# Nanobody design against the molybdopterin synthase sulfur carrier subunit

The target is the molybdopterin synthase sulfur carrier subunit from Ogataea.

Target sequence: MVAVAIEYFGPAKTYTNGVAHERVELTEPATLNTLIQHVGRSYSSEFAQYIVSSCGVVVNEDYVETERIGIEFFGKNIALQSGDVVGIIPPVSSG

Starting nanobody, numbered sequentially along the chain: QVQLAETGGGLVQPGGARTLSCAASESISSFIYMGWYRQAPGKPRELVAEIDMGDGAWYGDSLKGRFTISRDNAANTVNLQMNNLAPEDTALYYCNALRFLPKRVERYWGQGTQVTVSS

This is the structural model for those sequences.
């Protein structure tokens, strides 16, 4: 098992019913892809799609580069290790 | 180095109100998110309120409309209005800010201000 933290900013918290951060345990192999799929199962597939299509994603404060054409390819080559912190950063409000 | 300074803490009666302010050493318009977290003894730190550059606001689940976050660009502060305070609101309240950089984000924390609600 790989234990990571995930943080949700701004409107992402609408999908999580106000949860701003949580610890997630992943079966190996743990990747950003398996994390986002876990999030989709925990909250909704619409949330997973929102992350992939609209959100900046960081691992330990660094932006990740990955395919954004679908949930099935998102973050497949980005391995996660225990203690990693993943941030979900949606677009800011337009006012 | 970005610095955040919280003010407005102190002792308050149950049912009372209090405004916390977070002053920043740089323009608050340079942060994509600013917000307030709190930590009570023996509990994990939790989100209280968060505001983005477009004045979108999000609140922790347990606060149920008692708290309001706002920005004051003239004073260069982000403020938390807390109403109808109860003993369970006793905590150390932290200001937080997040800024985009080209390949990363940076996150800044203040030292915190104590709010104590005594019965």
């Amino acid at each position: 098992m790989v234990a990571v933290a995930i943080e949700y900013f701004g409107p992402a918290k609408t999908y999580t019913n106000g949860v701003a951060h949580e610890r997630v345990e992943l079966t190996e192999p743990a990747t950003l892809n398996t994390l986002i799929q876990h999030v989709g199962r925990s909250y909704s597939s619409e949330f997973a799609q929102y992350i992939v299509s609209s959100c900046g994603v960081v691992v330990n404060e660094d932006y990740v580069e990955t395919e954004r054409i679908g949930i099935e390819f998102f973050g497949k080559n980005i391995a996660l290790q225990s203690g990693d912190v993943v941030g979900i950063i949606p677009p800011v409000s337009s006012g | 180095q970005v610095q955040l300074a919280e003010t407005g803490g102190g002792l308050v009666q149950p049912g009372g109100a209090r405004t916390l302010s977070c002053a920043a050493s740089e323009s608050i318009s340079s942060f994509i998110y600013m917000g307030w977290y709190r930590q009570a003894p023996g509990k994990p730190r939790e989100l209280v309120a968060e505001i983005d550059m477009g004045d979108g606001a999000w609140y922790g689940d347990s606060l149920k409309g008692r708290f309001t976050i706002s920005r004051d660009n003239a004073a260069n502060t982000v403020n938390l209005q807390m109403n109808n305070l109860a003993p369970e609101d006793t905590a150390l309240y932290y200001c937080n800010a997040l800024r985009f950089l080209p390949k990363r984000v940076e996150r800044y924390w203040g030292q915190g201000t104590q709010v104590t609600v005594s019965s």

All structures and binding effects here are computed, and none is measured.

## F to I at position 100

With F to I at position 100, the candidate is predicted to outperform the starting design. In CDR3, F100 rests against target Y63 and I89, whereas isoleucine only grazes them, and binder D52 loses its packing with target S93. These lighter contacts do not explain the gain. The candidate becomes the template for further mutations.

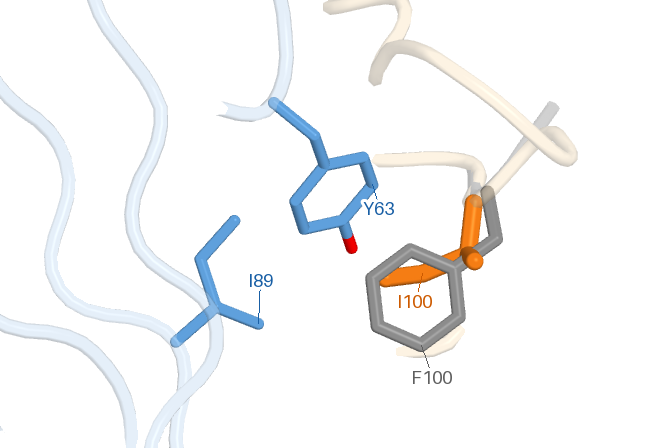
F to I at position 100 beside target Y63 and I89, with the old side chain gray, the new one orange and target residues blue. Throughout, dashed lines are the polar contacts of just the one model drawn; the discussion ignores those that don't recur across predictions.

## R to Q at position 107

For R to Q at position 107, predicted affinity rises. This CDR3 residue trades a salt bridge with target E7 for a hydrogen bond and stays against target F9. Binder Y33, Y37 and E50 gain contact with target P11, A20 and K13, respectively, so the neutral amide may let the binder settle more closely. The template takes on Q107.

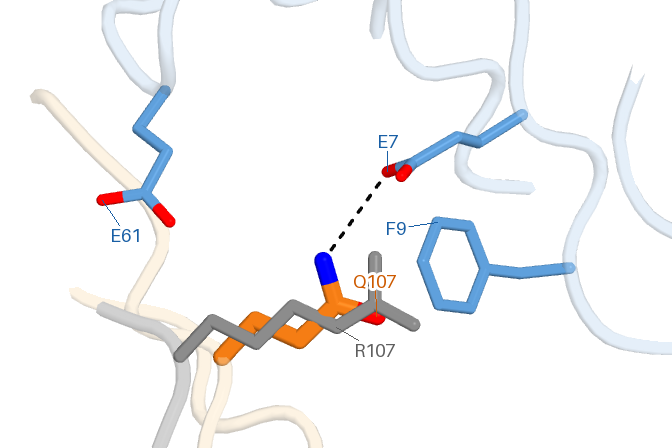
R to Q at position 107, with target E7, F9 and E61.

## L to F at position 98

Changing L to F at position 98 sharply reduces predicted affinity. Both side chains meet target F9 and I89 from CDR3, but binder L47 loses contact with target A20, and binder E50 and W58 lose packing with target K13. The bulkier ring probably pries the neighboring interface apart. L98 stays.

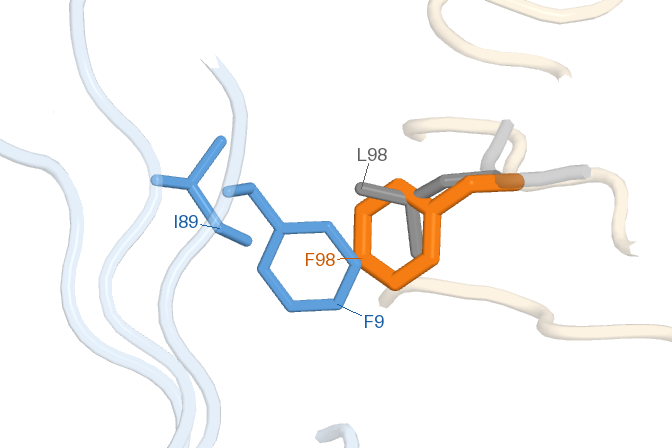
L to F at position 98, with target F9 and I89.

## W to Y at position 58

W to Y at position 58 is predicted to be unfavorable for binding. In CDR2, tryptophan covers target G10, P11 and K13, while tyrosine reaches only G10 and P11. The smaller ring seems unable to span this patch, and the template keeps W58.

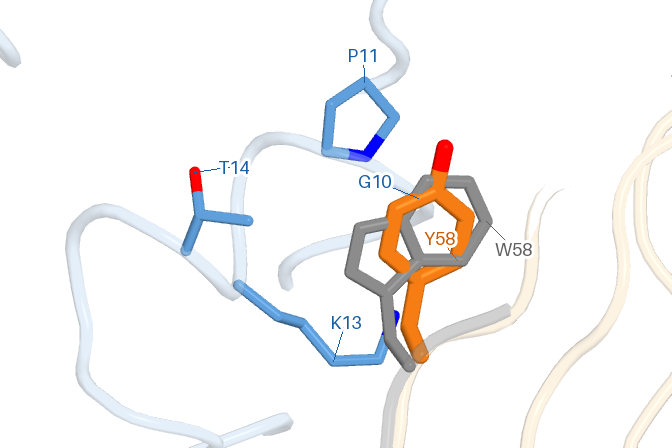
W to Y at position 58, with target G10, P11, K13 and T14.

## R to F at position 104

The computed call on R to F at position 104 is worse. Either side chain sits loosely by target E61, D62 and Y63. In the starting design, this CDR3 arginine forms salt bridges with the two acids, so its charge may still help at longer range. R104 remains.

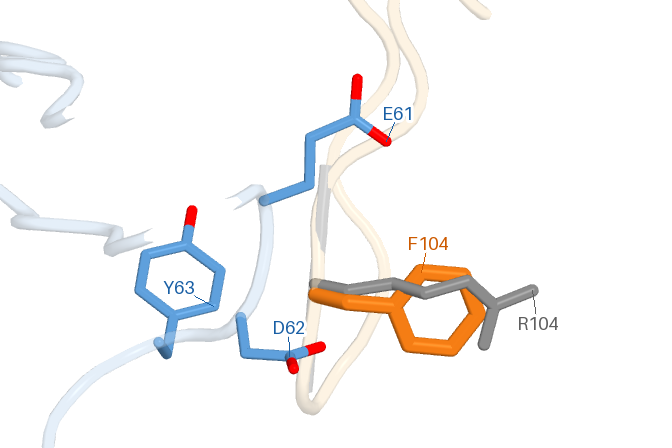
R to F at position 104, with target E61, D62 and Y63.

## E to F at position 50

E to F at position 50 is a probable major impairment to binding. The CDR2 glutamate hydrogen-bonds to the backbone of target G10 and forms a salt bridge with target K13. Phenylalanine can do neither, which may be why the candidate cannot be placed reliably on the target. The mutation is dropped.

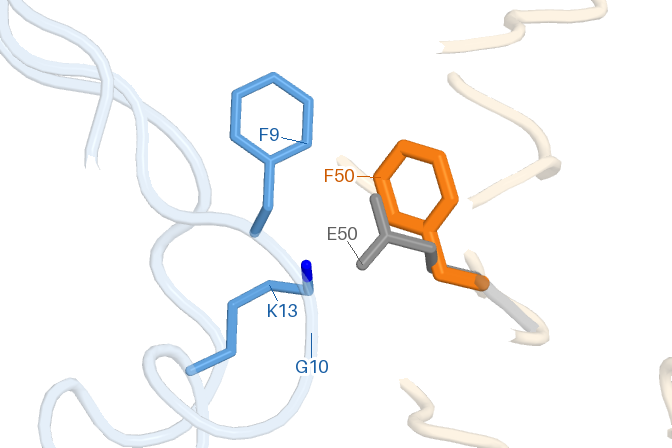
E to F at position 50, overlaid on the template's pose, with target F9, G10 and K13.

## Y to S at position 33

With Y to S at position 33, the candidate is predicted to underperform the template badly. The CDR1 tyrosine lies against target F9, G10 and P11, and with serine the binding arrangement becomes uncertain. A small polar group probably leaves this surface uncovered. Y33 stays.

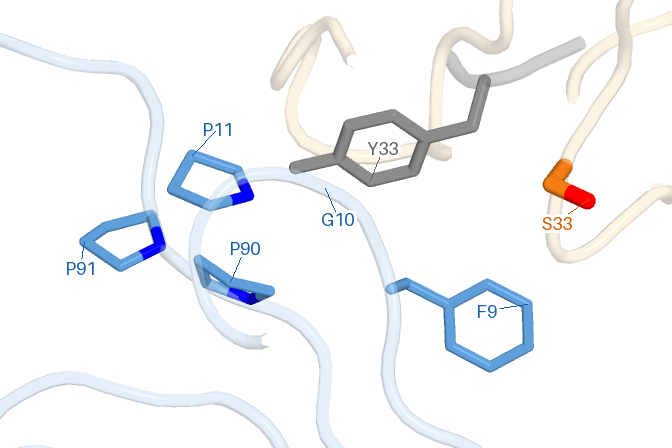
Y to S at position 33, with target F9, G10, P11, P90 and P91.

## Y to F at position 33

For Y to F at position 33, predicted affinity stays about level. Phenylalanine preserves the contacts with target F9, G10 and P11 and adds target V92. The ring therefore appears to matter more than the hydroxyl. The template is unchanged.

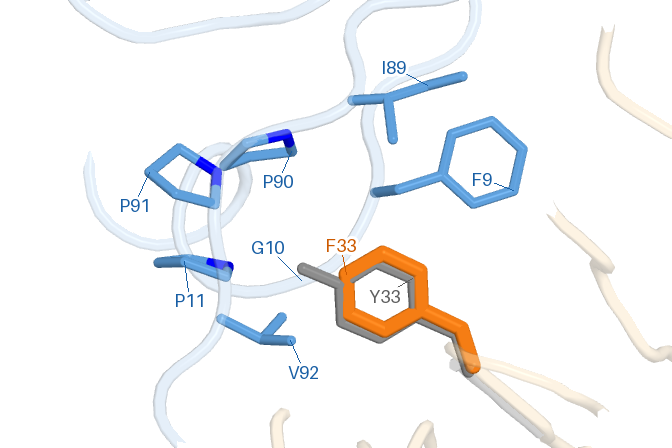
Y to F at position 33, with target F9, G10, P11 and I89 through V92.

## Y to S at position 59

Changing Y to S at position 59 reduces predicted affinity. The CDR2 tyrosine only brushes target G18, and serine makes no lasting contact. Binder D52 and W58 pick up target V92 and G18, but the contacts that arrived with Q107 disappear. Y59 may act indirectly by supporting the binding face, and it is retained.

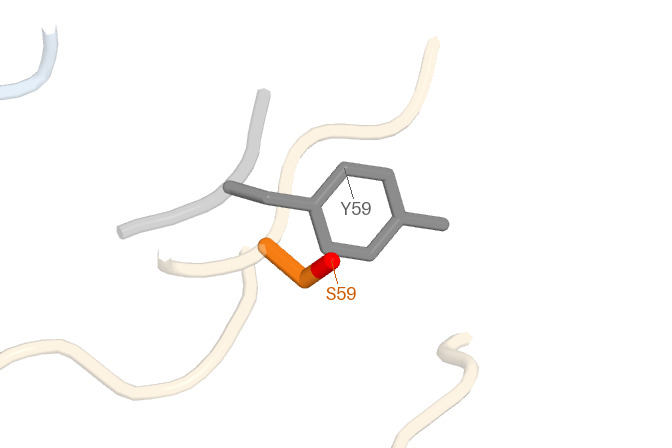
Y to S at position 59, with no target residue near enough to draw.

## Y to I at position 33

Y to I at position 33 is predicted to be highly unfavorable. Isoleucine keeps target F9 but gives up G10 and P11. Farther away, binder Y37, R45 and V105 lose interactions with target A20, H21 and E61, respectively. A branched hydrophobic group seems a poor substitute for a flat ring, so Y33 remains.

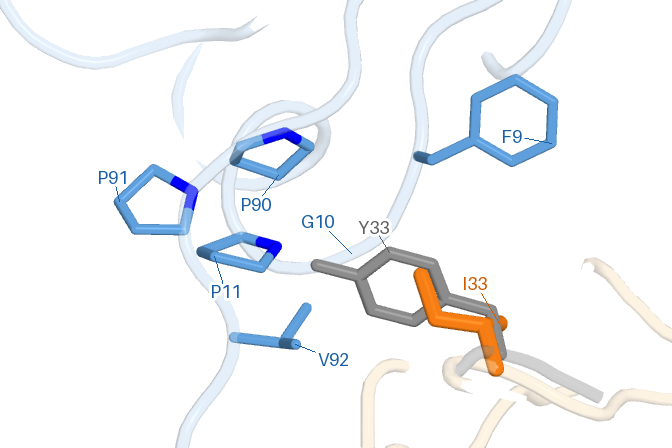
Y to I at position 33, with target F9, G10, P11 and P90 through V92.

## L to G at position 101

The computed call on L to G at position 101 is worse. The CDR3 leucine skims target Y63, whereas glycine hydrogen-bonds to it through its backbone. Binder R104 gains interactions with target N60, E61 and Y63, but binder K103 loses its backbone pairing with Y63, and binder Y37 leaves target A20. Glycine's flexibility may let the loop rearrange at a net cost. L101 stays.

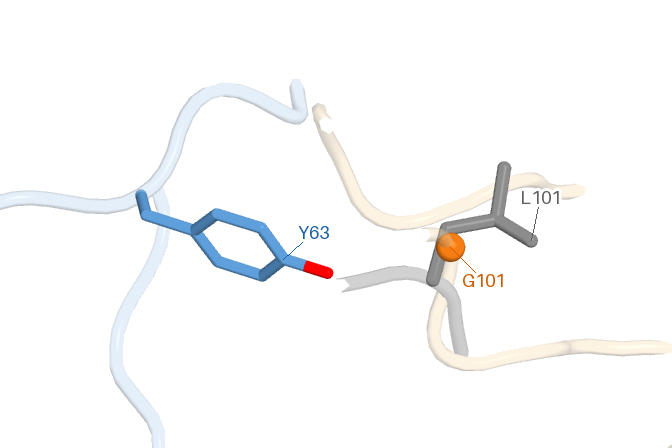
L to G at position 101, with target Y63.

## I to V at position 32

I to V at position 32 is a probable improvement in binding. Both CDR1 side chains lean on target V92, so the contacts offer no clear reason why the shorter one does better. V32 joins I100 and Q107 in the template.

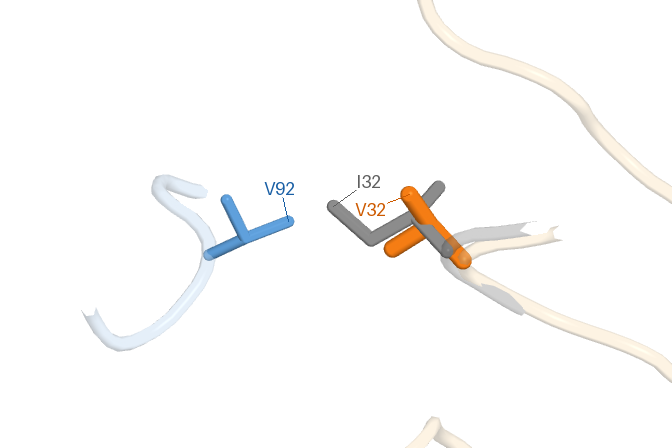
I to V at position 32, with target V92.

## R to V at position 104

With R to V at position 104, the candidate is predicted to underperform the template. Valine sits against target D62, replacing arginine's glancing contacts with E61, D62 and Y63. Like phenylalanine, it removes a positive charge beside two acids, a plausible cause of both declines. R104 is kept.

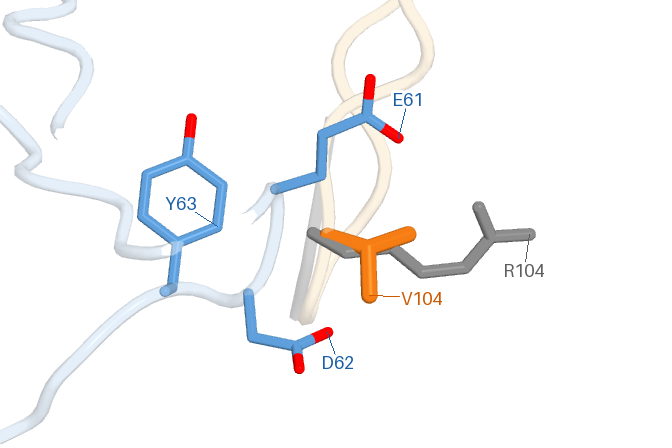
R to V at position 104, with target E61, D62 and Y63.

## G to A at position 56

For G to A at position 56, predicted affinity is essentially unchanged. The CDR2 glycine has no persistent target contact, and the added methyl group only just reaches target S93, apparently too peripherally to matter. The template keeps G56.

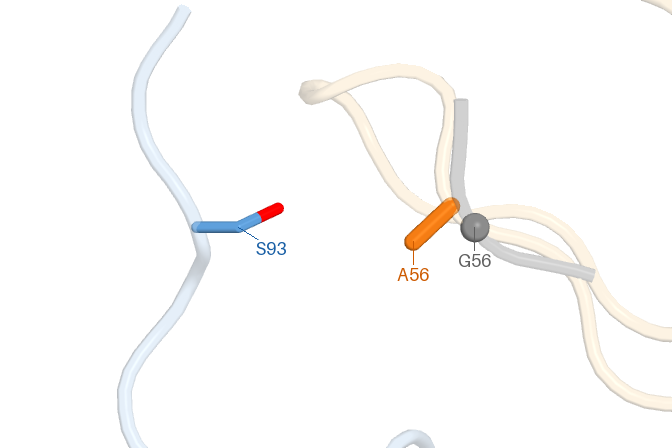
G to A at position 56, with target S93.

## Y to V at position 33

Changing Y to V at position 33 greatly reduces predicted affinity. Tyrosine covers target F9 and G10 in this template, but valine holds no stable contact, and binder I100 loses its packing with target I89. As with serine and isoleucine, the missing ring is the likely cause. The mutation is discarded.

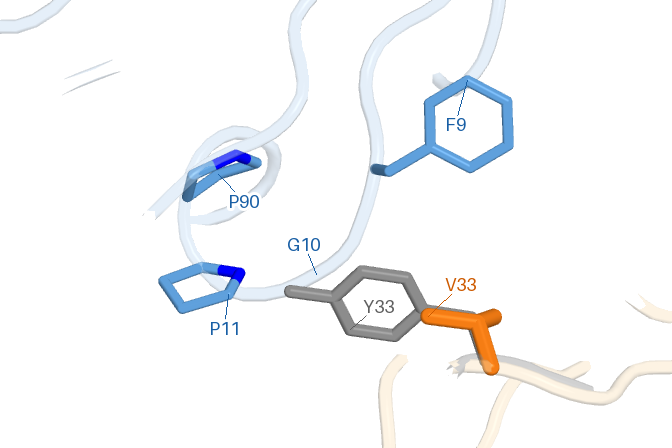
Y to V at position 33, with target F9, G10, P11 and P90.

## Y to F at position 33, alongside V32

Y to F at position 33, now in the template carrying V32, is predicted to be neutral for binding. Phenylalanine retains target F9 and G10 and adds P11 and V92. The extra contacts bring no clear benefit, again suggesting that either ring serves. Y33 stays.

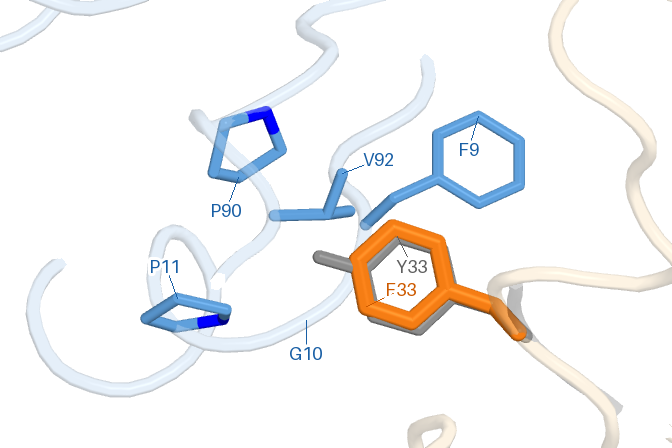
Y to F at position 33, with target F9, G10, P11, P90 and V92.

## V to I at position 105

The computed call on V to I at position 105 is no real difference. Both CDR3 residues nestle among target V58, E61, Y63 and I89 and pair backbone to backbone with E61. The site seems to tolerate the extra carbon without rewarding it. V105 remains.

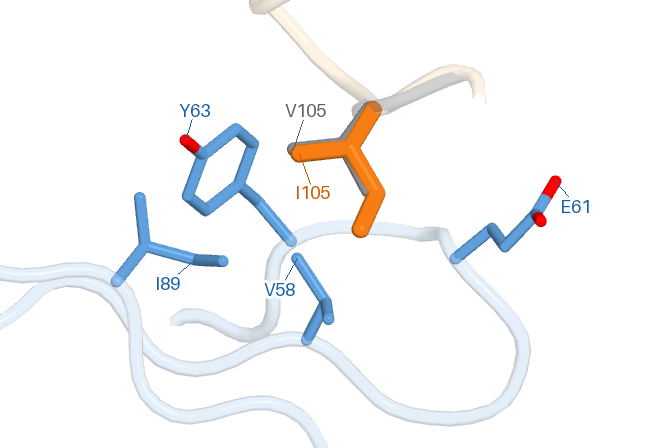
V to I at position 105, with target V58, E61, Y63 and I89.

## The resulting design

The best design combines I to V at position 32, F to I at position 100 and R to Q at position 107. It is predicted to bind far better than the starting nanobody, with a confidently modelled interface.

Final sequence: QVQLAETGGGLVQPGGARTLSCAASESISSFVYMGWYRQAPGKPRELVAEIDMGDGAWYGDSLKGRFTISRDNAANTVNLQMNNLAPEDTALYYCNALRILPKRVEQYWGQGTQVTVSS

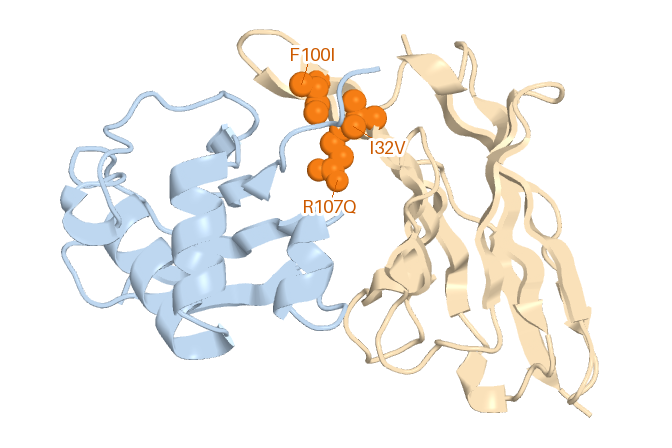
The whole final complex, with the target pale blue, the binder pale orange and the mutated side chains as orange spheres.

## What the target wants from a binder

Around target F9, G10, P11 and K13, the predictions favor an aromatic ring at binder position 33, either tyrosine or phenylalanine, with glutamate at 50, tryptophan at 58 and leucine at 98. Framework residues Y37, R45 and L47 extend the modelled interface to target A20 and H21, though none was varied.

Near target Y63 and I89, they favor isoleucine over phenylalanine at binder position 100 and accept valine or isoleucine at 105, with the backbones of binder 103 and 105 bonded to target Y63 and E61. They also prefer glutamine at 107 facing target E7, arginine at 104 near target E61 and D62, and valine at 32 against target V92.

The largest predicted losses come from removing the ring at binder position 33 or placing phenylalanine at 50 or 98. The predictions also discourage trimming binder Y59 or L101 and making position 104 hydrophobic, even though these residues touch the target only lightly.